Side-chain changes in an antibody Fv designed against a transcription factor IIS-like protein

The target was a transcription factor IIS-like protein, or possibly one domain of it. The site combined a hydrophobic surface, formed by the N-terminal helix and nearby loops and strands, with a lysine-rich helical region toward the C-terminus.

Target sequence: MAAFWLGTIKNMIDVKVICDACDKEIITESIVIQEERFADGLINAFFVCSSCGKKHHLLYHDDKTKELQAKIQACDDIHQKAKKKALVRKLKARLDQINNRV

Starting Fv: VH: QVQLVESGGGVAQPGRSLRLSCAASGFSFNIYAMHWVRQAPGKGLEWVAGIGSFLFNKYYTDSVKGRFTISRDNSRSTLYLDINSLRAEDTAVYYCARTWFLFDDLEFDLWGLGTLVTVSS VL: DIQVTQSPSSLSAFVGDRVTITCRASQGISYYLNWYQQKPGRAPKLLISSASGLERGVPSRFTASGSGTHFTLTISSLQPEDFATYYCQQGKSPRHVAFGGGTKVDIK

A model of the two together, with the target as the first chain:
């Protein structure tokens, strides 16, 4: 499921992206986030250049980060601000841990 | 320790070029957006440029477009600012700072100590 | 582009005073407003994110509120270490980040 990265892509709308392998423009609205799962439970989020097929790594994540993201999205911004902030802090820490190792 | 360290500041003449660097350590640089924020002597904070974590989307304040280039090298955990056609009004302390890539607003939760650029004839 | 305007630009106060700083956005920015403290010769420090969320280690005498276009930062009992310049910053638009002009809080 690519919904986890949709917020990141939305912030990049109207941005010119150039593939560093083939030098062709990648239209950000056409980017499809794909996932591959490894045996140790790590998940690589990536997209593929439609022109040359190069895989562009975005980040590693896991099922715990997906669980945290779902809890964050379920928070009421008005009444659960402190809870949401604590969950975001946990998500940042775990993503930092995962991606600092690889 | 999580830190950002700027370098490359100094005195330069108008019309010249300068490269600022910001070295990151203690965190996963590649999952943060990075920014330059400057502060002229006795003045407030001015956001200058930002660069995305994954797609390297670049944003600039209007006064620097066409002269400044922001870039990053994730393999070296380093942010750059190439400043061309320096002007007196570019004199400032230049800070690098990070924002997180996902969900929340653009909050600068980590800053460097700054590097001073002085443009004088 | 979204501009933010702070008031006052400066104030003088005694230790123990209650002070309030206001930030106004030119367009609605929901809760995407952050507050920073900067002491002379130092980098800014994030105090408040998402309009009202205290960052870790920030004393409880700091409170903030607001949404849409009107935001406030309040220090309930000013301490010697709170004499600094405070900035608001809109965080809604990644294309045009904007800081307020700052509020210098001086000892009286």
């Amino acid at each position: 499921m690519a919904a986890f990265w949709l917020g990141t892509i939305k912030n990049m709308i109207d941005v010119k992206v150039i593939c560093d392998a083939c030098d062709k423009e990648i239209i950000t609205e056409s980017i499809v986030i794909q996932e591959e799962r490894f045996a140790d439970g790590l998940i690589n989020a990536f997209f593929v250049c439609s022109s040359c097929g190069k895989k562009h790594h975005l980040l590693y994540h896991d099922d715990k980060t997906k669980e945290l993201q779902a809890k964050i999205q379920a928070c009421d911004d008005i009444h659960q601000k402190a809870k949401k902030k604590a969950l975001v802090r946990k998500l940042k820490a775990r993503l930092d841990q995962i991606n600092n190792r690889v | 320790q999580v830190q950002l360290v700027e370098s490359g500041g100094g005195v330069a003449q108008p019309g010249r070029s300068l490269r600022l660097s910001c070295a990151a350590s203690g965190f996963s640089f590649n999952i943060y957006a990075m920014h330059w924020v400057r502060q002229a002597p006795g003045k407030g904070l001015e956001w200058v440029a930002g660069i995305g974590s994954f797609l390297f989307n670049k944003y600039y304040t209007d006064s620097v477009k066409g002269r400044f280039t922001i870039s990053r090298d994730n393999s070296r955990s380093t942010l750059y600012l190439d400043i061309n056609s320096l002007r007196a009004e570019d004199t400032a302390v230049y800070y690098c700072a990070r924002t997180w890539f996902l969900f929340d607003d653009l909050e600068f939760d980590l800053w460097g100590l700054g590097t001073l650029v002085t443009v004088s004839s | 582009d979204i501009q933010v305007t702070q008031s006052p630009s400066s104030l003088s106060a005694f230790v123990g005073d209650r002070v309030t700083i206001t930030c106004r956005a030119s367009q609605g920015i929901s809760y995407y407003l952050n507050w920073y403290q900067q002491k002379p010769g130092r980098a800014p420090k994030l105090l408040i994110s998402s309009a009202s969320g205290l960052e870790r280690g920030v004393p409880s005498r700091f409170t903030a509120s607001g949404s849409g276009t009107h935001f406030t930062l309040t220090i309930s009992s000013l301490q010697p270490e709170d004499f600094a310049t405070y900035y608001c910053q809109q965080g809604k638009s990644p294309r045009h980040v904007a800081f307020g002009g700052g509020t210098k809080v001086d000892i009286k």

All structures and outcomes were computed, and none was measured in an assay. Binder residues carry the prefix H: or L: for the heavy or light chain, target residues have no prefix, and numbering is sequential along each chain. Each trial was made from, and compared with, the best design so far, called the template. Its contacts varied somewhat between models.

In trial 1, H:Leu102, a CDR-H3 residue resting against Phe4, was changed to Tyr. The predicted effect was neutral, and the template was kept. The tyrosine reached Thr8 as well as Phe4, and L:Glu55 gained a salt bridge with Arg89, but these additions brought no evident benefit.

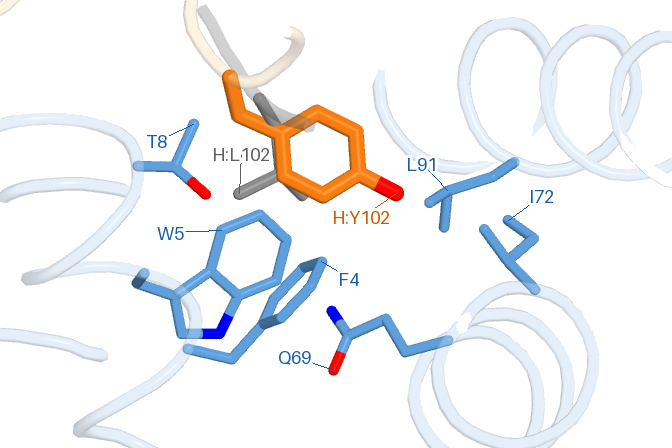
H:Leu102 to Tyr near Phe4, Trp5 and Thr8, with the old side chain gray, the new one orange and target residues blue. Here and below, any dashes link polar atoms that lie close in one sampled model; the discussion ignores those that don't recur across predictions.

Trial 2 changed H:Asn57, which lay against Met12 and Val15 from CDR-H2, to Asp. This was computed to be favorable and was carried forward. The aspartate only grazed Met12, Ile13 and Val15, so direct contacts did not explain the gain. Since the two side chains are similar in shape, the added negative charge may have been responsible.

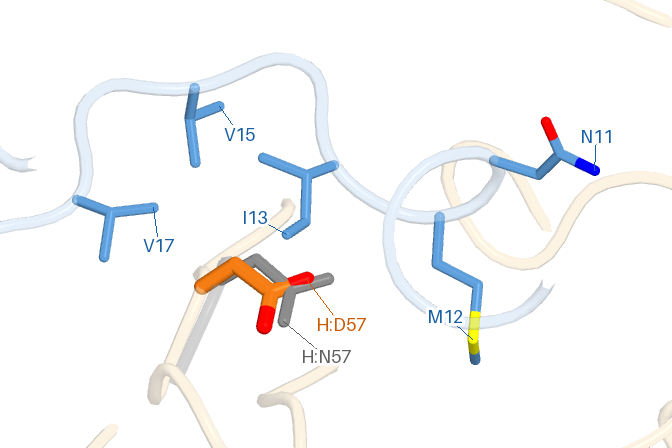
H:Asn57 to Asp beside Met12, Ile13 and Val15.

Trial 3 changed H:Ser28 to Ala in CDR-H1, where the serine had hydrogen-bonded to the backbone of Asp96 and Asn100 and touched Asn99. Predicted affinity was higher, and the variant became the template. The alanine nestled against all three residues, with a hydrogen bond from its own backbone to Asp96. A methyl group probably fitted this end of the helix without the cost of stripping water from a hydroxyl.

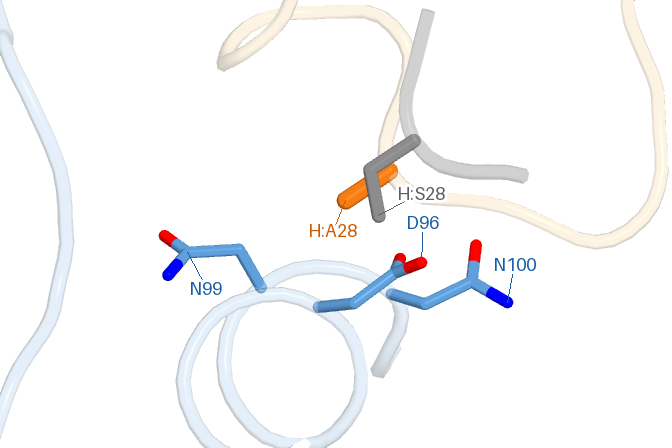
H:Ser28 to Ala with Asp96, Asn99 and Asn100.

Trial 4 combined H:Ala28 to Ser, H:Phe56 to Leu and H:Asp57 to Asn. The alanine had contacted Asp96, Asn99 and Asn100, the aspartate had met Ile13, and the phenylalanine had no consistent partner. The variant ranked worse and was dropped. H:Ser28 and H:Asn57 resumed their earlier side-chain contacts, while H:Leu56 stayed clear of the target. Undoing two favorable changes was the likeliest cause.

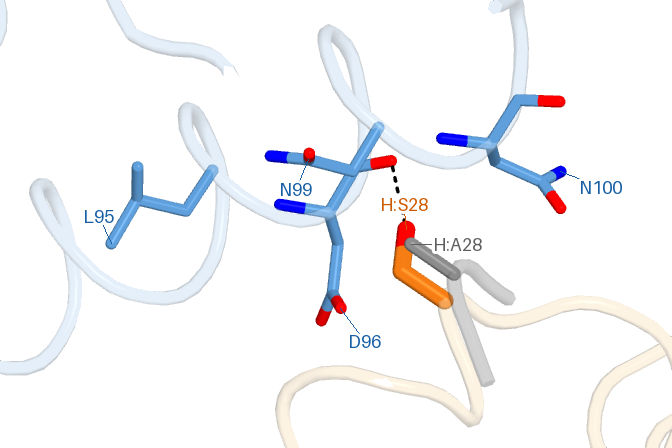
H:Ala28 to Ser with Leu95, Asp96, Asn99 and Asn100.

Trial 5 changed H:Ile31 to His, H:Phe54 to Val and H:Tyr59 to Val. The isoleucine had touched Leu95 and Asn99, the phenylalanine Ile9, Leu58 and Leu59, and the tyrosine Val15. The set was predicted to destabilize the complex greatly. H:His31 bonded to the backbone of Leu58 and met Leu59 and Asn99, but H:Val54 retained only Leu58, H:Val59 lost contact, and the bond from H:Ala28 to Asp96 disappeared. Poorer coverage of hydrophobic surface probably contributed, although no single change could be blamed.

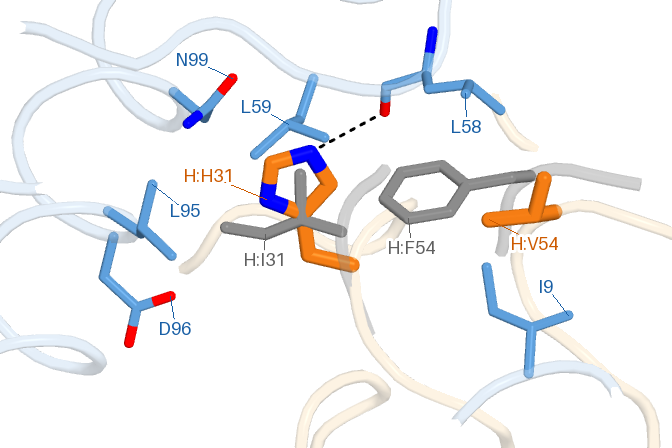
H:Ile31 to His and H:Phe54 to Val among Ile9, Leu58, Leu59, Leu95 and Asn99.

In trial 6, the changes were H:Gly26 to Thr, H:Ala28 to Tyr and H:Leu102 to Gln. The glycine had brushed Asn100, the alanine had sat against Asp96, Asn99 and Asn100, and the leucine against Trp5 and Ile9. The predicted effect was negative. H:Thr26 remained marginal, H:Tyr28 lost Asn100, and H:Gln102 exchanged nonpolar contacts for a hydrogen bond to the Phe4 backbone. The binder also moved on the target, and H:Trp100 parted from Leu95. Either the bulk of the tyrosine or the polarity of the glutamine could have disturbed the fit.

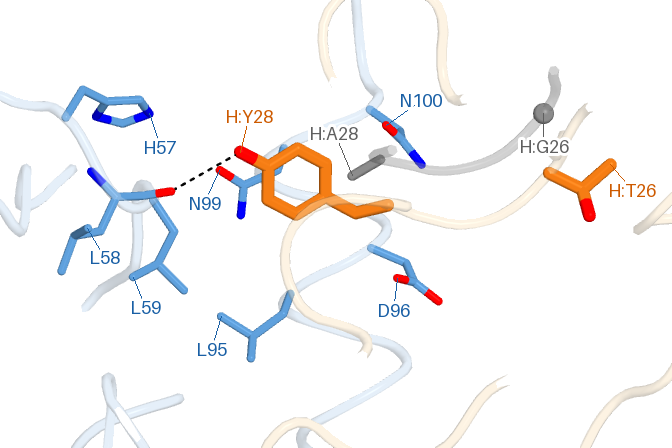
H:Ala28 to Tyr and H:Gly26 to Thr near Asp96, Asn99 and Asn100.

Trial 7 changed H:Ile31, in contact with Leu95 and Asn99, to Val. Predicted affinity was lower, so the isoleucine stayed. Valine reached only Asn99, and the contacts of H:Tyr32 with Asp96 and L:Tyr31 with Lys81 were also lost. The extra carbon of isoleucine appeared to be needed to span the gap to Leu95.

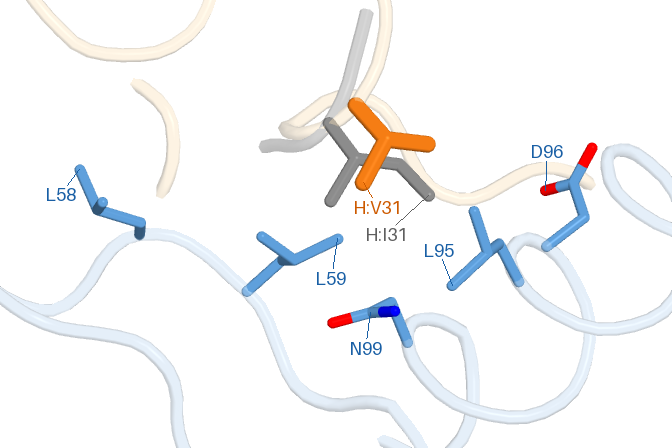
H:Ile31 to Val beside Leu95 and Asn99.

Trial 8 brought together H:Gly26 to Ala, H:Glu107 to Thr and L:Tyr31 to Leu. The glycine had skimmed Asn100, the glutamate had formed a salt bridge with Lys92, and the tyrosine had leaned on Lys81. The ranking was essentially unchanged, and the template stood. H:Ala26 still skimmed Asn100, neither of the other new residues held a contact, and L:Ser50 lost its backbone bond to Lys81. The lost interactions seemed to contribute little, as is common for solvent-exposed contacts with flexible lysines.

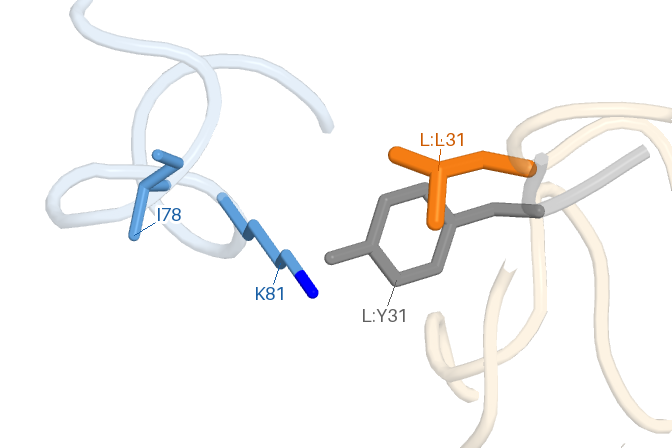
L:Tyr31 to Leu with Ile78 and Lys81.

Trial 9 changed H:Asn30 to Gln, L:Ser52 to Asp and L:Gly53 to Ile. All three had made only glancing contacts: the asparagine with His57, Leu58 and Asn99, the serine with Lys81, and the glycine with Lys85. The combination was predicted to stabilize the complex, and all three changes entered the template. H:Gln30 hydrogen-bonded to the Asn99 backbone, L:Asp52 formed a salt bridge with Lys81, and L:Ile53 lay along Lys81 and Lys85. L:Ser50 also settled against Lys81. Lysine offers both a charged tip and a hydrocarbon stem, and CDR-L2 now plausibly complemented both, though the share of each change was unresolved.

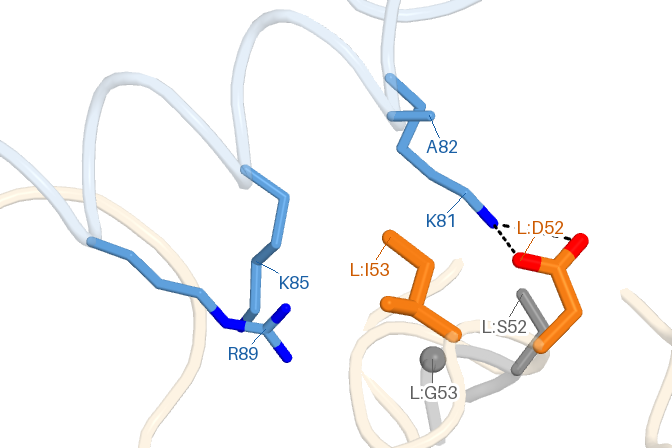
L:Gly53 to Ile and L:Ser52 to Asp facing Lys81, Ala82, Lys85 and Arg89.

Trial 10 comprised H:Asp57 to Asn, L:Asp52 to Ser and L:Lys92 to Tyr. The first aspartate had touched Met12, the second had paired with Lys81, and the binder's lysine had no lasting contact. The result was computed to be unfavorable. H:Asn57 met Met12 and Val15, L:Ser52 held Lys81 by a hydrogen bond in place of the salt bridge, and L:Tyr92 found no partner. Removal of the two carboxylates was a likely cause, in line with trials 2 and 9.

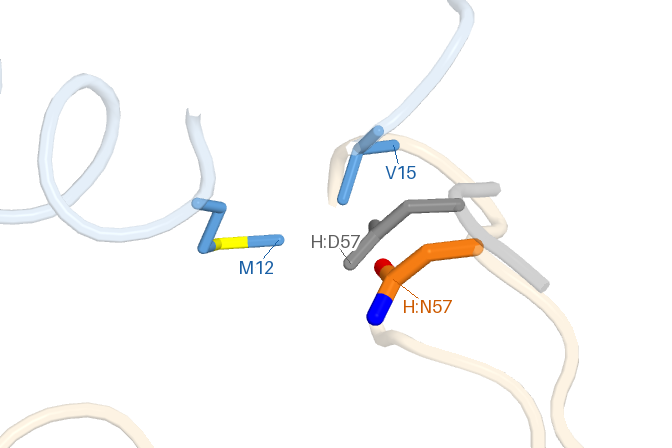
H:Asp57 to Asn next to Met12 and Val15.

In trial 11, H:Leu55, which sat among Met12, Val17 and Phe47, was changed to Tyr. This design ranked worse than the template. The tyrosine kept Val17 and Phe47 but lost Met12, while H:Phe54 separated from Trp5 and L:Pro94 from Asn11. A branched aliphatic side chain probably matched this hydrophobic patch better than a longer, flat ring with a polar tip.

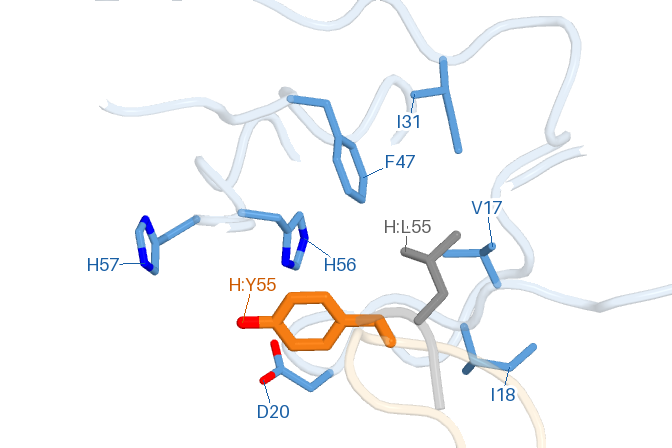
H:Leu55 to Tyr among Val17, Ile31 and Phe47.

Trial 12 repeated H:Leu102 to Tyr in the newer template, where the leucine contacted Phe4 and Trp5. Predicted affinity was little altered, and leucine was retained. The tyrosine made only faint contact with Phe4 and Lys84, while H:Phe101 gained Leu95 and L:Tyr31 bonded to Asp77. These gains may have offset the looser local fit.

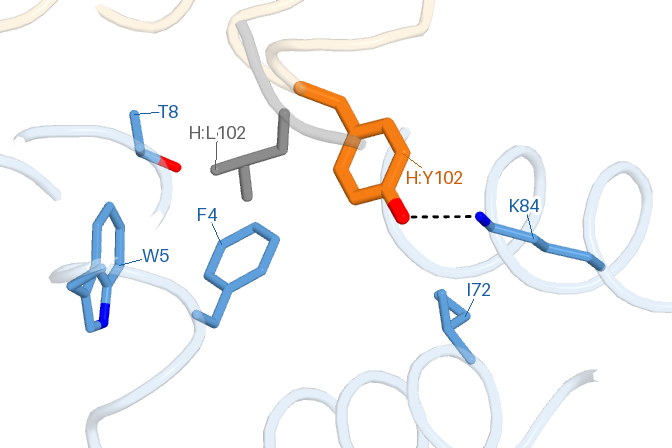
H:Leu102 to Tyr with Phe4, Trp5 and Lys84.

Trial 13 changed H:Leu102 to Lys, H:Glu107 to Gln and L:Tyr31 to Arg. The leucine had rested on Phe4 and Trp5, the glutamate had paired with Lys85, and the tyrosine had touched Lys81. The predicted effect was strongly negative. H:Lys102 kept only Phe4, H:Gln107 hydrogen-bonded to Lys85, and L:Arg31 placed a positive charge near Lys81, while L:Ser50 lost its hold on both lysines. Uncharged replacements of H:Glu107 and L:Tyr31 had been tolerated in trial 8, so repulsion from the basic helix seemed a likelier cause than the loss of those side chains.

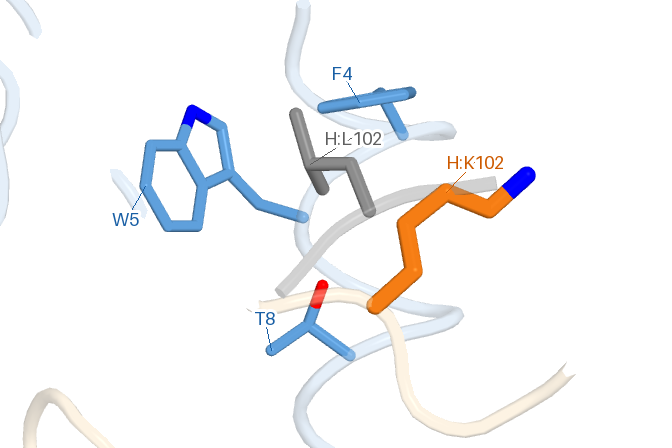
H:Leu102 to Lys near Phe4, Trp5 and Thr8.

Trial 14 joined H:Ala28 to Asn with L:Tyr31 to Asp and L:Ser49 to Asp. The alanine had contacted Asp96, Asn99 and Asn100, the tyrosine had met Lys81, and the framework serine had hydrogen-bonded to Lys85. The set was computed to be highly unfavorable. L:Asp31 and L:Asp49 formed salt bridges with Lys81 and Lys85, respectively. However, H:Asn28 engaged only Asn99, bonding to its backbone, and both H:Gln30 and H:Ile31 lost that residue. Disruption of CDR-H1 may have outweighed the new ion pairs, or the clustered carboxylates may have carried a cost of their own.

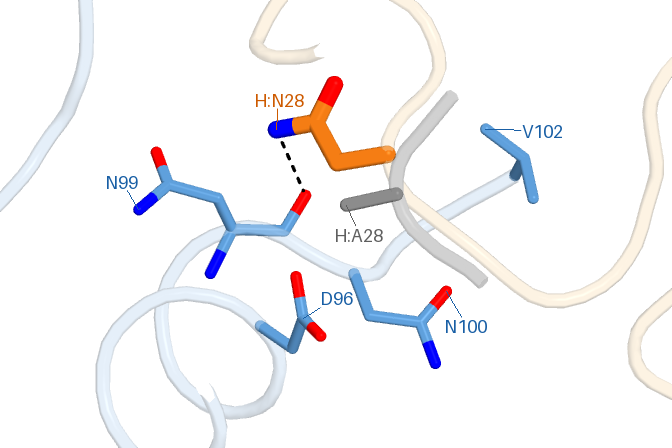
H:Ala28 to Asn beside Asp96, Asn99 and Asn100.

Trial 15 changed H:Trp100, which lay across Lys92 and Leu95, to Phe. The change was computed to be neutral and was not adopted. Phenylalanine reached the same residues, with a mixture of gains and losses elsewhere, suggesting that the smaller ring was sufficient.

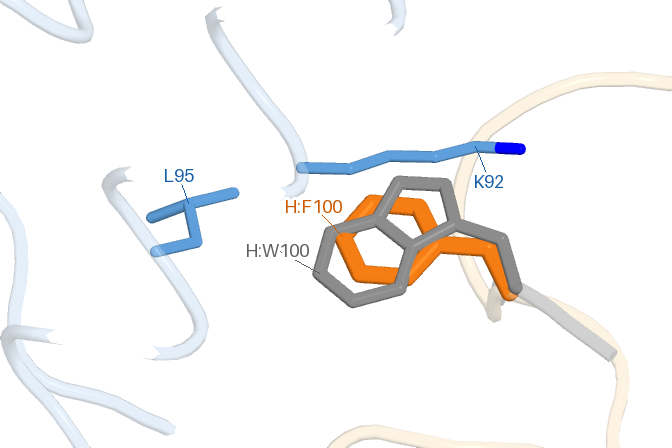
H:Trp100 to Phe with Lys92 and Leu95.

In trial 16, H:Phe56, which had no persistent contact with the target, was changed to Gly. The variant ranked level with the template, which was kept. Glycine made no contact either, so the ring seemed dispensable for predicted binding.

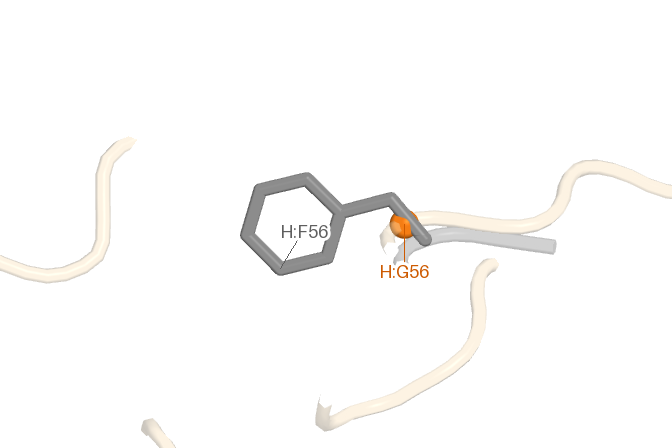
H:Phe56 to Gly, with no target residue close enough to be drawn.

Trial 17 changed L:Glu55, the salt-bridge partner of Arg89, to Asp. The predicted stability of the complex stayed much the same, and glutamate remained. Aspartate preserved the bridge, although L:Ser50 lost a hydrogen bond to Lys85. The flexible arginine could apparently accommodate an acid of either length.

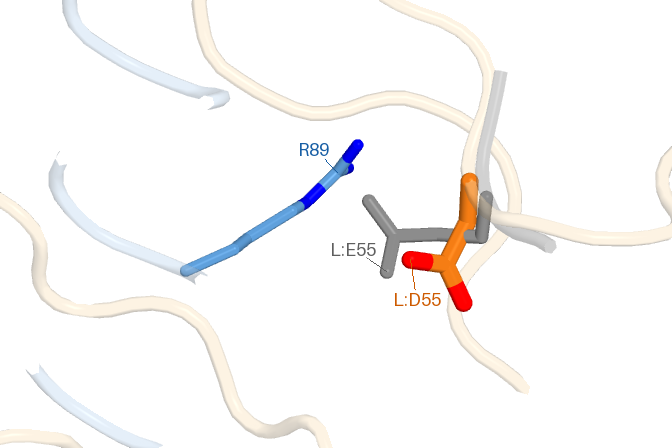
L:Glu55 to Asp opposite Arg89.

The best design overall was the one from trial 9, which ranked far better than the start. It carried H:Ser28 to Ala, H:Asn30 to Gln, H:Asn57 to Asp, L:Ser52 to Asp and L:Gly53 to Ile, and its interface was predicted with confidence.

Final Fv: VH: QVQLVESGGGVAQPGRSLRLSCAASGFAFQIYAMHWVRQAPGKGLEWVAGIGSFLFDKYYTDSVKGRFTISRDNSRSTLYLDINSLRAEDTAVYYCARTWFLFDDLEFDLWGLGTLVTVSS VL: DIQVTQSPSSLSAFVGDRVTITCRASQGISYYLNWYQQKPGRAPKLLISSADILERGVPSRFTASGSGTHFTLTISSLQPEDFATYYCQQGKSPRHVAFGGGTKVDIK

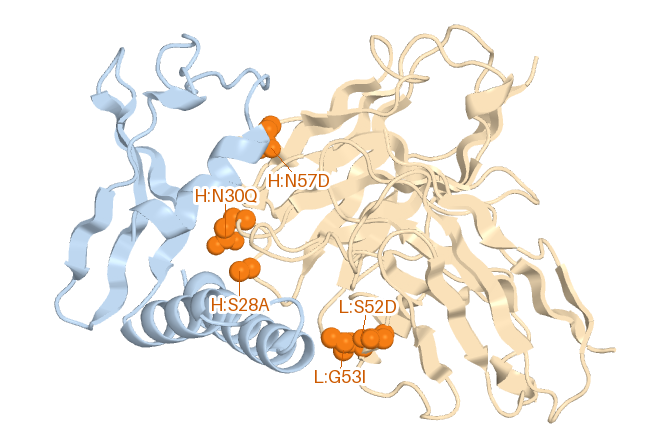
The whole final complex, with the target pale blue, the binder pale orange and side chains that differ from the start as orange spheres.

Taken together, the predictions favored a binder that covered the target's hydrophobic surface with well-fitted nonpolar side chains. H:Ile31 against Leu95 and H:Leu55 among Met12, Val17 and Phe47 had the most direct support, while the case for rings at H:Phe54 and H:Tyr59 rested on a combined trial. In CDR-H3, H:Phe101 and H:Phe103 covered Phe4, Trp5, Leu59 and Leu91 but were never varied. Either Trp or Phe served at H:100, and either Leu or Tyr at H:102, whereas H:56 needed no side chain.

Around this core, the predictions favored a small alanine at H:28, against Asp96, Asn99 and Asn100, and an aspartate at H:57. H:Gln30, L:Asp52 and L:Ile53 were favored as a group, supplying a hydrogen bond to the target backbone, a counter-charge for Lys81 and a nonpolar neighbor for the lysines. Either acid at L:55 suited Arg89. The predictions argued against shortening H:Ile31 or putting tyrosine at H:55, and, from combined changes only, against larger residues at H:28 and added positive charge near Lys81 and Lys85. Extra salt bridges did not ensure higher predicted affinity when the fit of CDR-H1 was lost along the way.